Target, a bacterial DUF5615 domain-containing protein: MKILIDMNLSPDWVAVLNKYNIEAVHWSTIGKPDAKDTVIMEWARDNNYIVFTHDLDFGTLLAATQANTPSVIQVRTQDVLPASIENLVVSALSQFETQLINGALVTIDQATSKVRILPIIPKSK

Starting nanobody binder: QLQLVESGGGLVQAGGSMRLSCAASRNIEYYLVGWHRQAPGKQRELVAKIFYEIINYADSVKGRFTISRDNTKNTVYLQMNSLKVEDTAVYYCAALISQEMEQYWGQGTQVTVSS

Backbone model:
């Protein structure tokens, strides 16, 4: 399982995830800091990475494109620093590993986590 | 919370043009916005959708319909050209954002294409 960390999360997450034998890279070591979300998503798909982000746009992009990949893990907590939510994030990665490998959107809230299997198809009612 | 109001529907002759508007009660820049339609006796189908620069069309309308967005007016448009009788339907605007995972819907606007 390989994790691509978006610019809106700390690069310190790389060392934290590596502690659990999870390969991780931060976008700042890959591309331009102002890259569009579509560029980041295309890179993650092409290189078989799961996107880790605080940005709501990645989930909406999955719905807009009806893509099967990349998987996205999205945190929605108030504090997203590793010191605050390390255990929450690592637990979610472990709990949803199979879904994340096969294509999913995982949303982490303070109280709950939700999973949506890709592709996300907005209902026509 | 988010309210969507469609307008611009009516009666038009085949081969004609019409523009639908979907006015939102607040900023929709961060929403995936789509136009759907439902003909009598048929299931509702996606016609077009827009999210930032990402635009998709149903095959049946590709090349004839254009979706666009004006964020300063919180409005999404559907320009419909070369209209066919088969385009007759109630057209609905829908909006989605990842954090809510549910779609907001307008009340719909009738488009009737006569031969």
């Amino acid at each position: 399982m390989k994790i691509l960390i978006d610019m809106n999360l700390s690069p310190d997450w790389v060392a934290v995830l590596n502690k659990y034998n999870i390969e991780a890279v931060h976008w700042s070591t890959i591309g331009k800091p102002d890259a569009k979300d579509t560029v980041i998503m295309e890179w993650a798909r092409d290189n078989n990475y799961i996107v880790f982000t605080h940005d709501l746009d990645f989930g909406t992009l999955l719905a807009a494109t009806q893509a099967n990949t990349p998987s996205v893990i999205q945190v929605r907590t108030q504090d997203v620093l590793p010191a605050s939510i390390e255990n929450l994030v690592v637990s979610a990665l472990s709990q949803f590993e199979t879904q994340l490998i096969n294509g999913a959107l995982v949303t982490i809230d303070q109280a709950t986590s939700k999973v949506r299997i890709l592709p996300i198809i907005p209902k026509s009612k | 919370q988010l309210q969507l109001v469609e307008s611009g529907g009516g009666l038009v002759q085949a081969g004609g043009s019409m523009r639908l508007s979907c006015a939102a009660s607040r900023n929709i820049e961060y929403y995936l916005v789509g136009w759907h339609r439902q003909a009598p006796g048929k299931q509702r189908e996606l016609v077009a959708k827009i999210f930032y620069e990402i635009i998709n069309y149903a095959d049946s309308v590709k090349g004839r319909f254009t979706i666009s967005r004006d964020n300063t007016k919180n409005t999404v448009y559907l320009q419909m050209n070369s209209l066919k009788v088969e385009d007759t339907a109630v057209y609905y605007c829908a909006a989605l954002i990842s954090q809510e995972m549910e779609q907001y819907w307008g009340q719909g606007t009738q488009v009737t294409v006569s031969s």

The site centred on a helical stretch of the target from Asp57 to Ala64, met by the binder's CDR loops, and extended to the target's C-terminal tail, Pro122 to Lys125, which lay against CDR3 and the framework. Numbering is sequential along each chain and follows no antibody scheme. Each swap was made in the working design, meaning the best binder so far. All structures and outcomes here were predicted by modelling, and none was checked by experiment.

## Design 1: position 52

Proline in place of Tyr52, in CDR2, was predicted to weaken binding greatly. The tyrosine had rested against target Asp57 and hydrogen-bonded to it, whereas the variant could not be placed reliably. Proline cannot donate that bond and restricts the backbone, and either effect may have mattered.

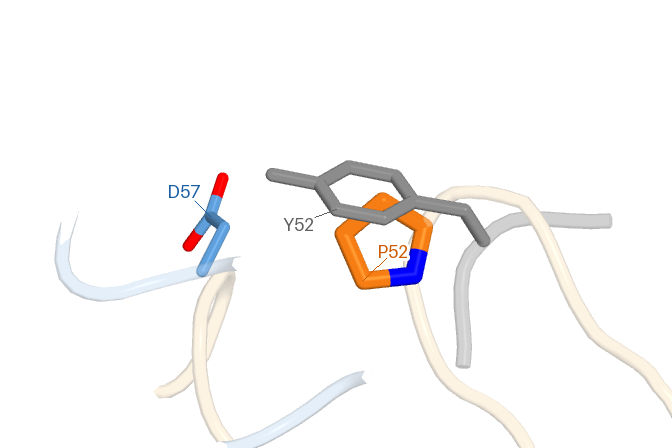
Proline (new side chain, orange) in place of Tyr52 (old side chain, gray), with target Asp57 (blue). In every panel, a dashed line is a polar contact in that particular model; the discussion ignores those that don't recur across predictions.

## Design 2: position 32

Histidine in place of Leu32, in CDR1, was computed to be strongly unfavorable. Leucine had covered target Ala63 and Ala64, and no dependable complex emerged with histidine. A polar ring probably suited this small nonpolar patch poorly.

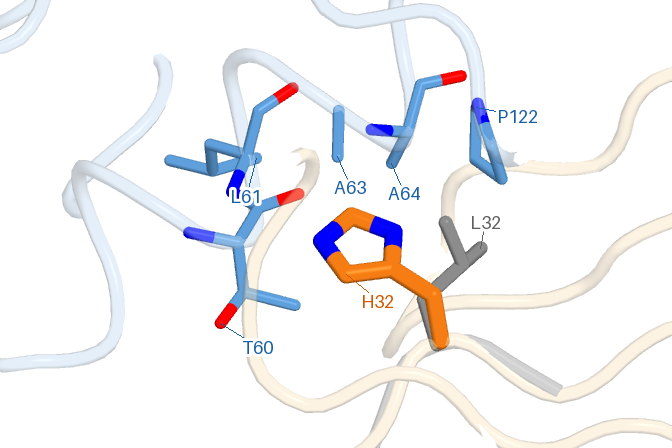
Histidine in place of Leu32, overlaid on the earlier pose, with target Thr60, Leu61, Ala63 and Ala64.

## Design 3: position 101

With aspartate in place of Met101, in CDR3, predicted binding was essentially unchanged. Methionine had leaned on target Arg116, while aspartate only grazed it and Lys114. Binder Ser98 gained a backbone hydrogen bond to that arginine, but the new negative charge formed no salt bridge. The working design kept methionine.

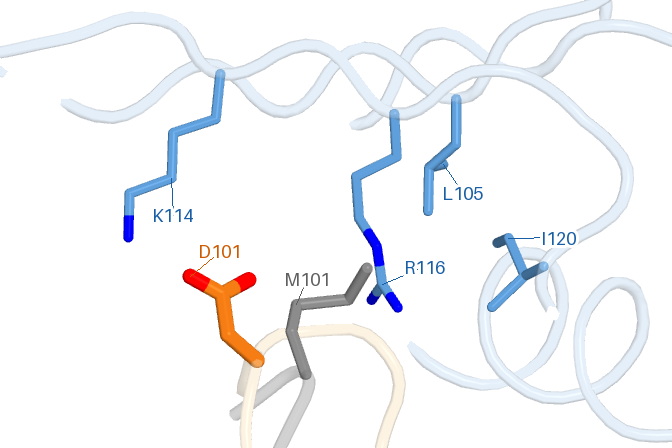
Aspartate in place of Met101, with target Leu105, Lys114, Arg116 and Ile120.

## Design 4: position 49

Tyrosine in place of Lys49, in CDR2, was predicted to strengthen binding. Lysine's hydrogen bond to the backbone of target Ala64 gave way to tyrosine contacts with Leu61 and Thr65, suggesting that a broad ring suited this helix surface better.

The binder also shifted. Its Leu32 left target Ala63 and reached Thr60 and Leu61, its Ile54 met target Lys36, and its Phe51 lost target Ala64. This became the working design.

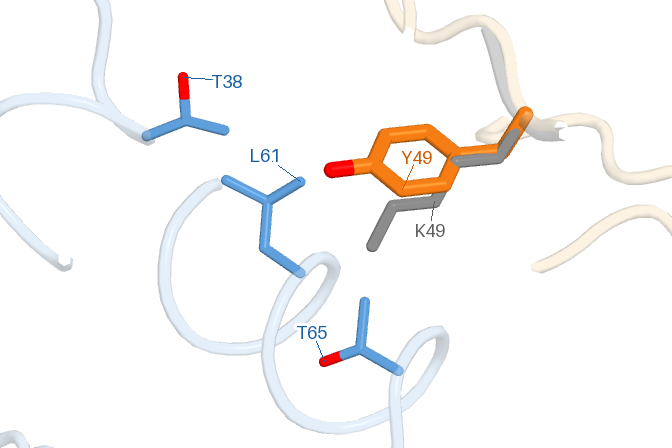
Tyrosine in place of Lys49, with the old binder overlaid on the new pose beside target Thr38, Leu61 and Thr65.

## Design 5: position 98

Predicted binding was sharply reduced by valine in place of Ser98, in CDR3. Serine had hydrogen-bonded to target Thr60 and the backbone of Leu56. The variant had no trustworthy bound arrangement, plausibly because a branched, nonpolar group had replaced a hydroxyl in a close polar fit.

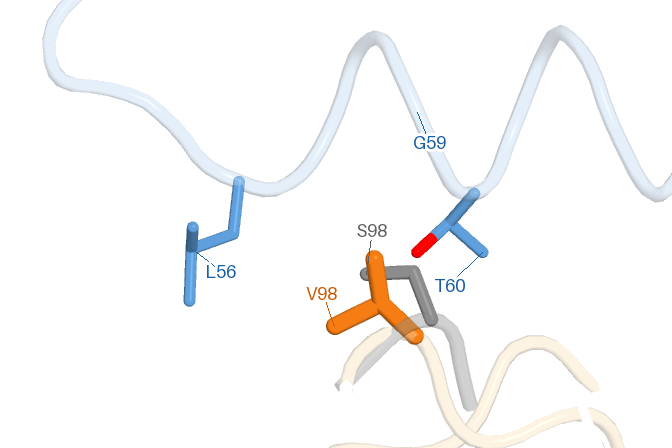
Valine in place of Ser98, with target Leu56, Gly59 and Thr60.

## Design 6: position 101

Isoleucine in place of Met101 was computed to be unfavorable. It kept the contacts with target Arg116 and Ile120 and the backbone bond to Lys123, but traded Gly59 for Pro122. Since aspartate had been tolerated, albeit in the earlier pose, isoleucine's branched shape may have mattered more than the loss of methionine.

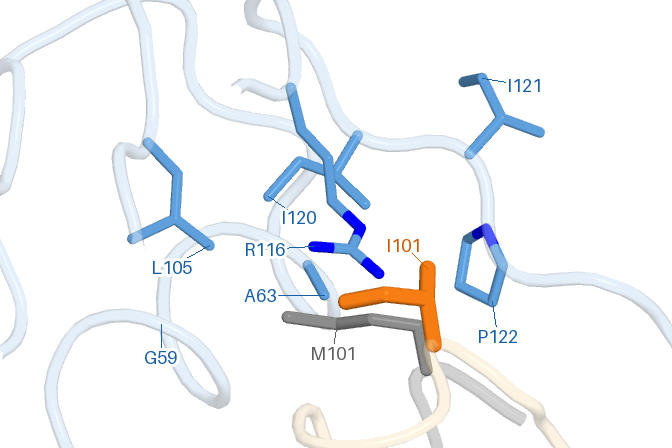
Isoleucine in place of Met101, with target Gly59, Arg116, Ile120 and Pro122.

## Design 7: position 32

Isoleucine in place of Leu32 was predicted to weaken binding severely. The side chain still met target Thr60 and Ala64 but exchanged Leu61 for Ala63, and the binder moved. Its Tyr49, Phe51 and Ile54 lost target Leu61, Asp57 and Lys36, respectively, and new framework contacts with target Ser124 did not compensate. Together with the histidine result, this suggested that leucine's shape mattered as well as its nonpolar character.

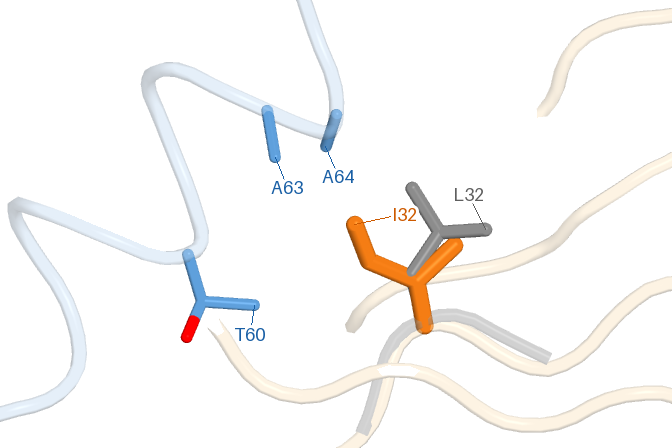
Isoleucine in place of Leu32, with the old binder overlaid on the new pose beside target Thr60, Ala63 and Ala64.

## Design 8: position 103

With tyrosine in place of Gln103, in CDR3, predicted binding was reduced. Both residues touched target Pro122 and made backbone hydrogen bonds with Lys123 and Lys125. Binder Leu32 lost target Leu61, but the local contacts did not explain the result.

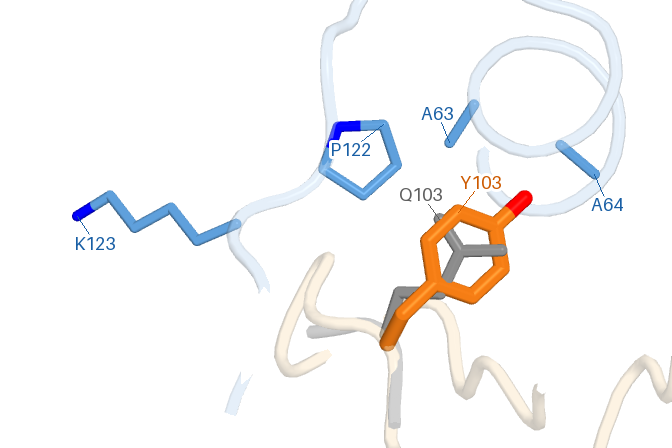
Tyrosine in place of Gln103, with target Ala63, Ala64, Pro122 and Lys123.

## Design 9: position 103

Alanine in place of Gln103 was computed to be highly unfavorable. Glutamine had lain along the target's tail, and the alanine variant found no reliable placement. Although the hydrogen bonds there used the backbone, glutamine's side chain may have supported the arrangement in a way that neither a methyl group nor a bulky ring could.

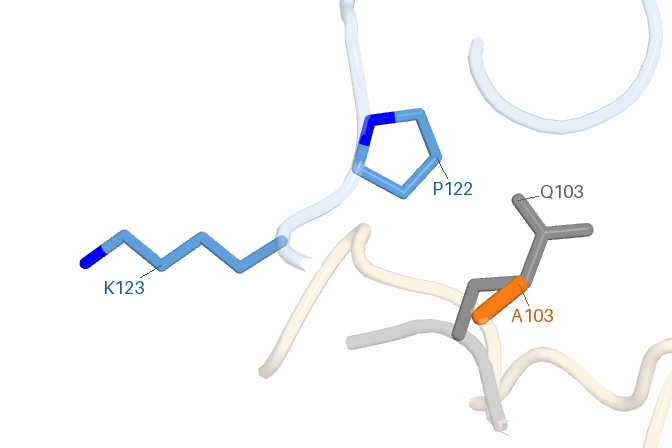
Alanine in place of Gln103, overlaid on the earlier pose, with target Pro122 and Lys123.

## Design 10: position 98

Histidine in place of Ser98 was predicted to weaken binding. It touched target Leu56 and Thr60 and kept a backbone hydrogen bond to Thr60, but serine's side-chain bonds to both were gone. The larger ring apparently could not reproduce the hydroxyl's geometry.

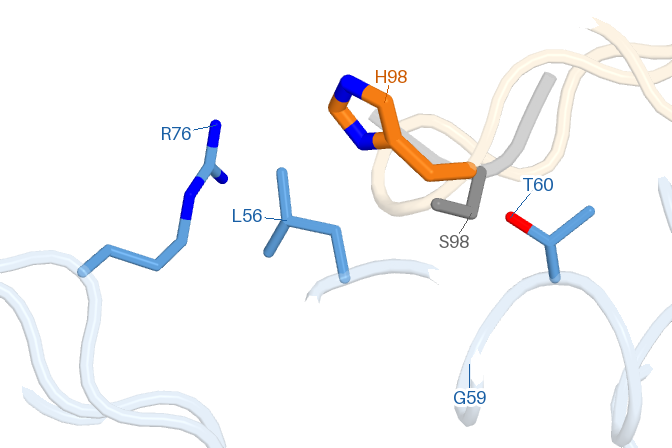
Histidine in place of Ser98, with target Leu56, Gly59, Thr60 and Arg76.

## Design 11: position 104

Phenylalanine in place of Tyr104, in CDR3, left predicted binding about the same. Either ring lay against target Lys125, so the hydroxyl seemed to contribute little. Tyrosine stayed in the working design.

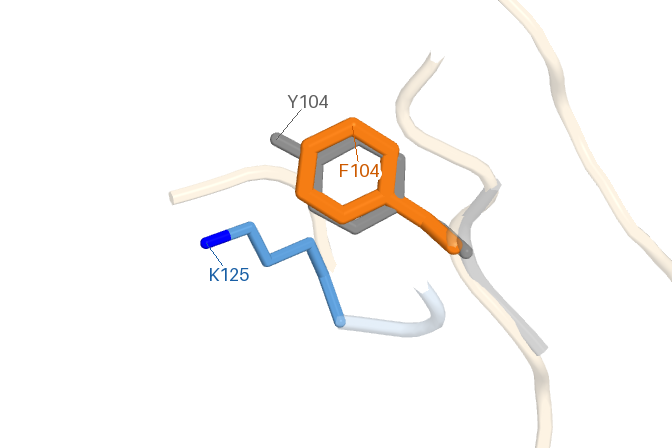
Phenylalanine in place of Tyr104, with target Lys125.

## Design 12: position 52

Predicted binding was improved by lysine in place of Tyr52. In the working design, tyrosine only brushed target Asp57, whereas lysine lay against it and formed a salt bridge. The charge pairing probably outweighed losses elsewhere: binder Leu32 left target Leu61, and binder Ser98 lost its bond to target Leu56 and its backbone bond to Thr60. Lys52 was carried forward with Tyr49.

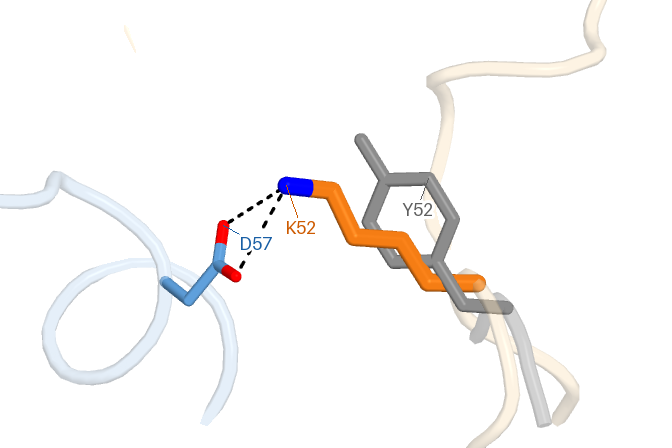
Lysine in place of Tyr52, with target Asp57.

## Design 13: position 98

Valine in place of Ser98, now alongside Lys52, was computed to be unfavorable. Valine sat against target Gly59 and Thr60 and bonded to Thr60 through its backbone, but could not replace serine's side-chain hydrogen bond. The penalty was smaller than before, perhaps because serine had less bonding left to lose.

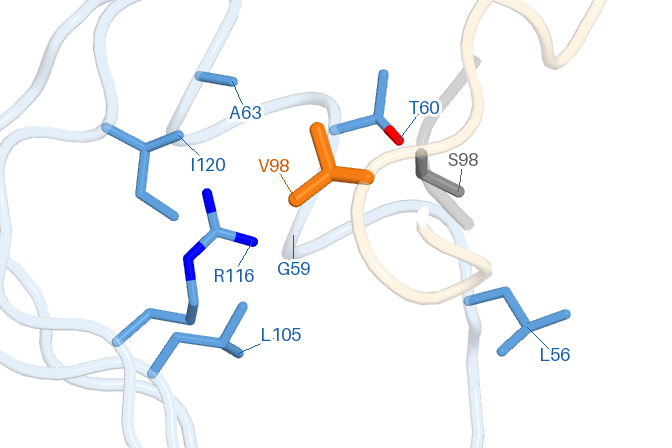
Valine in place of Ser98, with target Leu56, Gly59, Thr60 and Ala63.

## Design 14: position 99

Tyrosine in place of Gln99, in CDR3, was predicted to strengthen binding. Glutamine had made no lasting contact. Tyrosine settled against target Gly59, Leu105 and Ile120 and hydrogen-bonded to Arg76 and Thr107, its ring and hydroxyl apparently matching a nonpolar patch with a polar edge.

Binder Glu100 also gained a salt bridge to target Arg76, and binder Leu32 and Tyr49 regained target Leu61 and Thr65, respectively. Binder Ser98 lost target Thr60, and binder Met101 lost target Gly59. Tyr99 joined the working design.

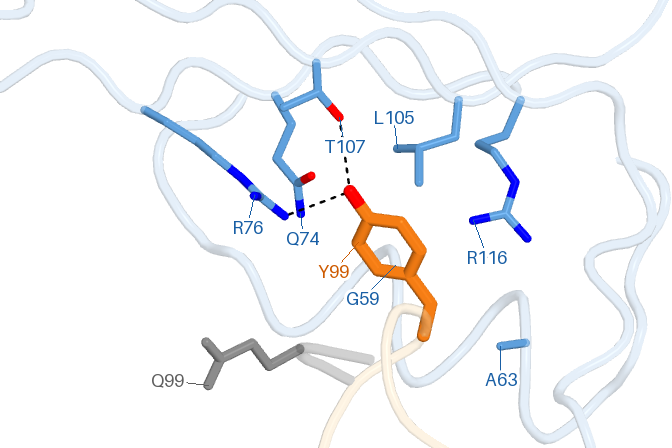
Tyrosine in place of Gln99, with the old binder overlaid on the new pose beside target Gly59, Arg76, Leu105 and Thr107.

## Design 15: position 102

With histidine in place of Glu102, in CDR3, predicted binding was greatly reduced. Histidine touched target Lys123 and Lys125 but lacked glutamate's salt bridge to Lys125. Binder Ser98 recovered hydrogen bonds, while binder Tyr99 slipped off target Gly59 and Leu105. The charge pair may therefore have helped position the whole loop.

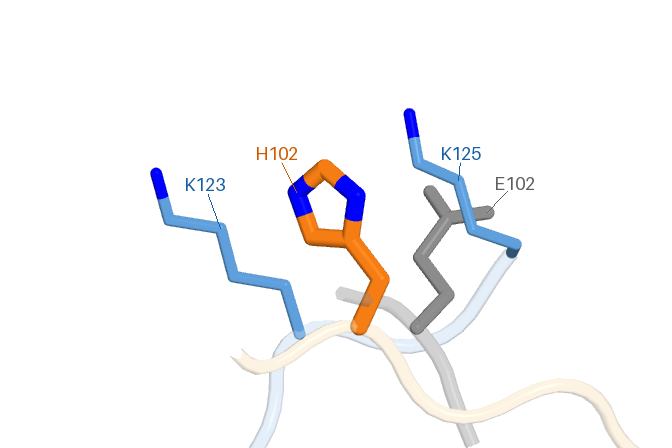
Histidine in place of Glu102, with target Lys123 and Lys125.

## Design 16: position 99

Leucine in place of Tyr99 was computed to be unfavorable. It only skimmed target Arg76 and Arg116, giving up tyrosine's nonpolar contacts and hydrogen bonds, and binder Glu100 lost its salt bridge. Binder Ser98 and Met101 returned to the target helix without making up the difference. Nonpolar character alone seemed insufficient here.

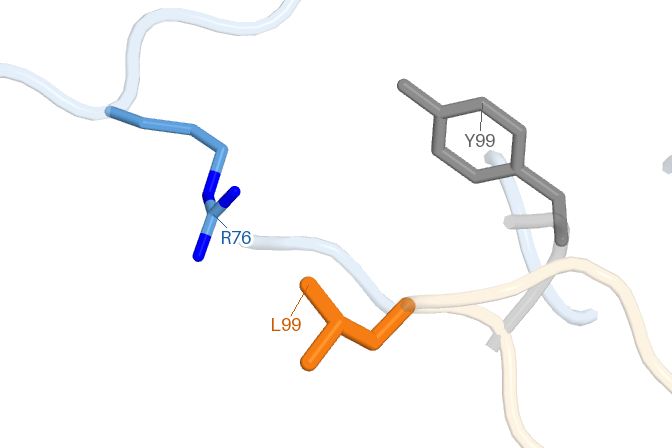
Leucine in place of Tyr99, with the old binder overlaid on the new pose beside target Arg76.

## The final design and what the predictions favor

Design 14 was best overall, carrying tyrosine in place of Lys49, lysine in place of Tyr52 and tyrosine in place of Gln99. Its predicted binding was greatly improved over the start, and its interface was modelled with confidence.

Final sequence: QLQLVESGGGLVQAGGSMRLSCAASRNIEYYLVGWHRQAPGKQRELVAYIFKEIINYADSVKGRFTISRDNTKNTVYLQMNSLKVEDTAVYYCAALISYEMEQYWGQGTQVTVSS

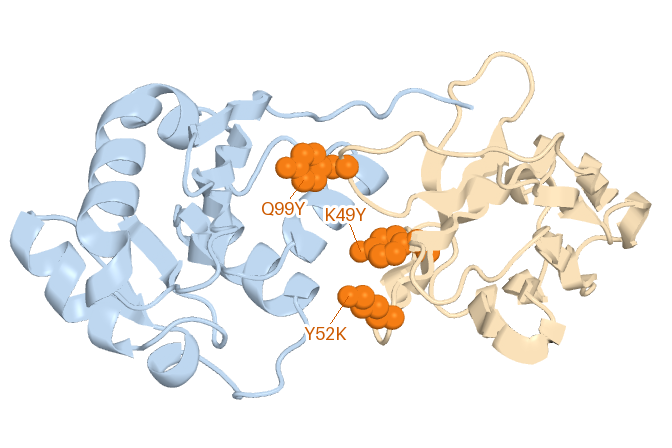
The final complex, with the target pale blue, the binder pale orange and the side chains that differ from the start as orange spheres.

Along the target helix, the predictions favor leucine at binder position 32, tyrosine at 49 against target Leu61 and Thr65, and lysine at 52 opposite target Asp57. Binder Phe51 and Leu96 also covered this helix, though neither was varied. In CDR3, they favor tyrosine at 99, which combines a broad ring with hydrogen bonding, and small, polar serine at 98, although serine was tested only before Tyr99 arrived. Against the target's tail, they favor glutamate at binder position 102 to pair with target Lys125, glutamine at 103, and either tyrosine or phenylalanine at 104.

The binder residues they disfavor are proline at 52, histidine or isoleucine at 32, valine or histidine at 98, leucine at 99, isoleucine at 101, histidine at 102, and alanine or tyrosine at 103. Overall, the modelled site prefers closely fitted nonpolar side chains on its helix, flanked by opposite charges placed near enough to form salt bridges.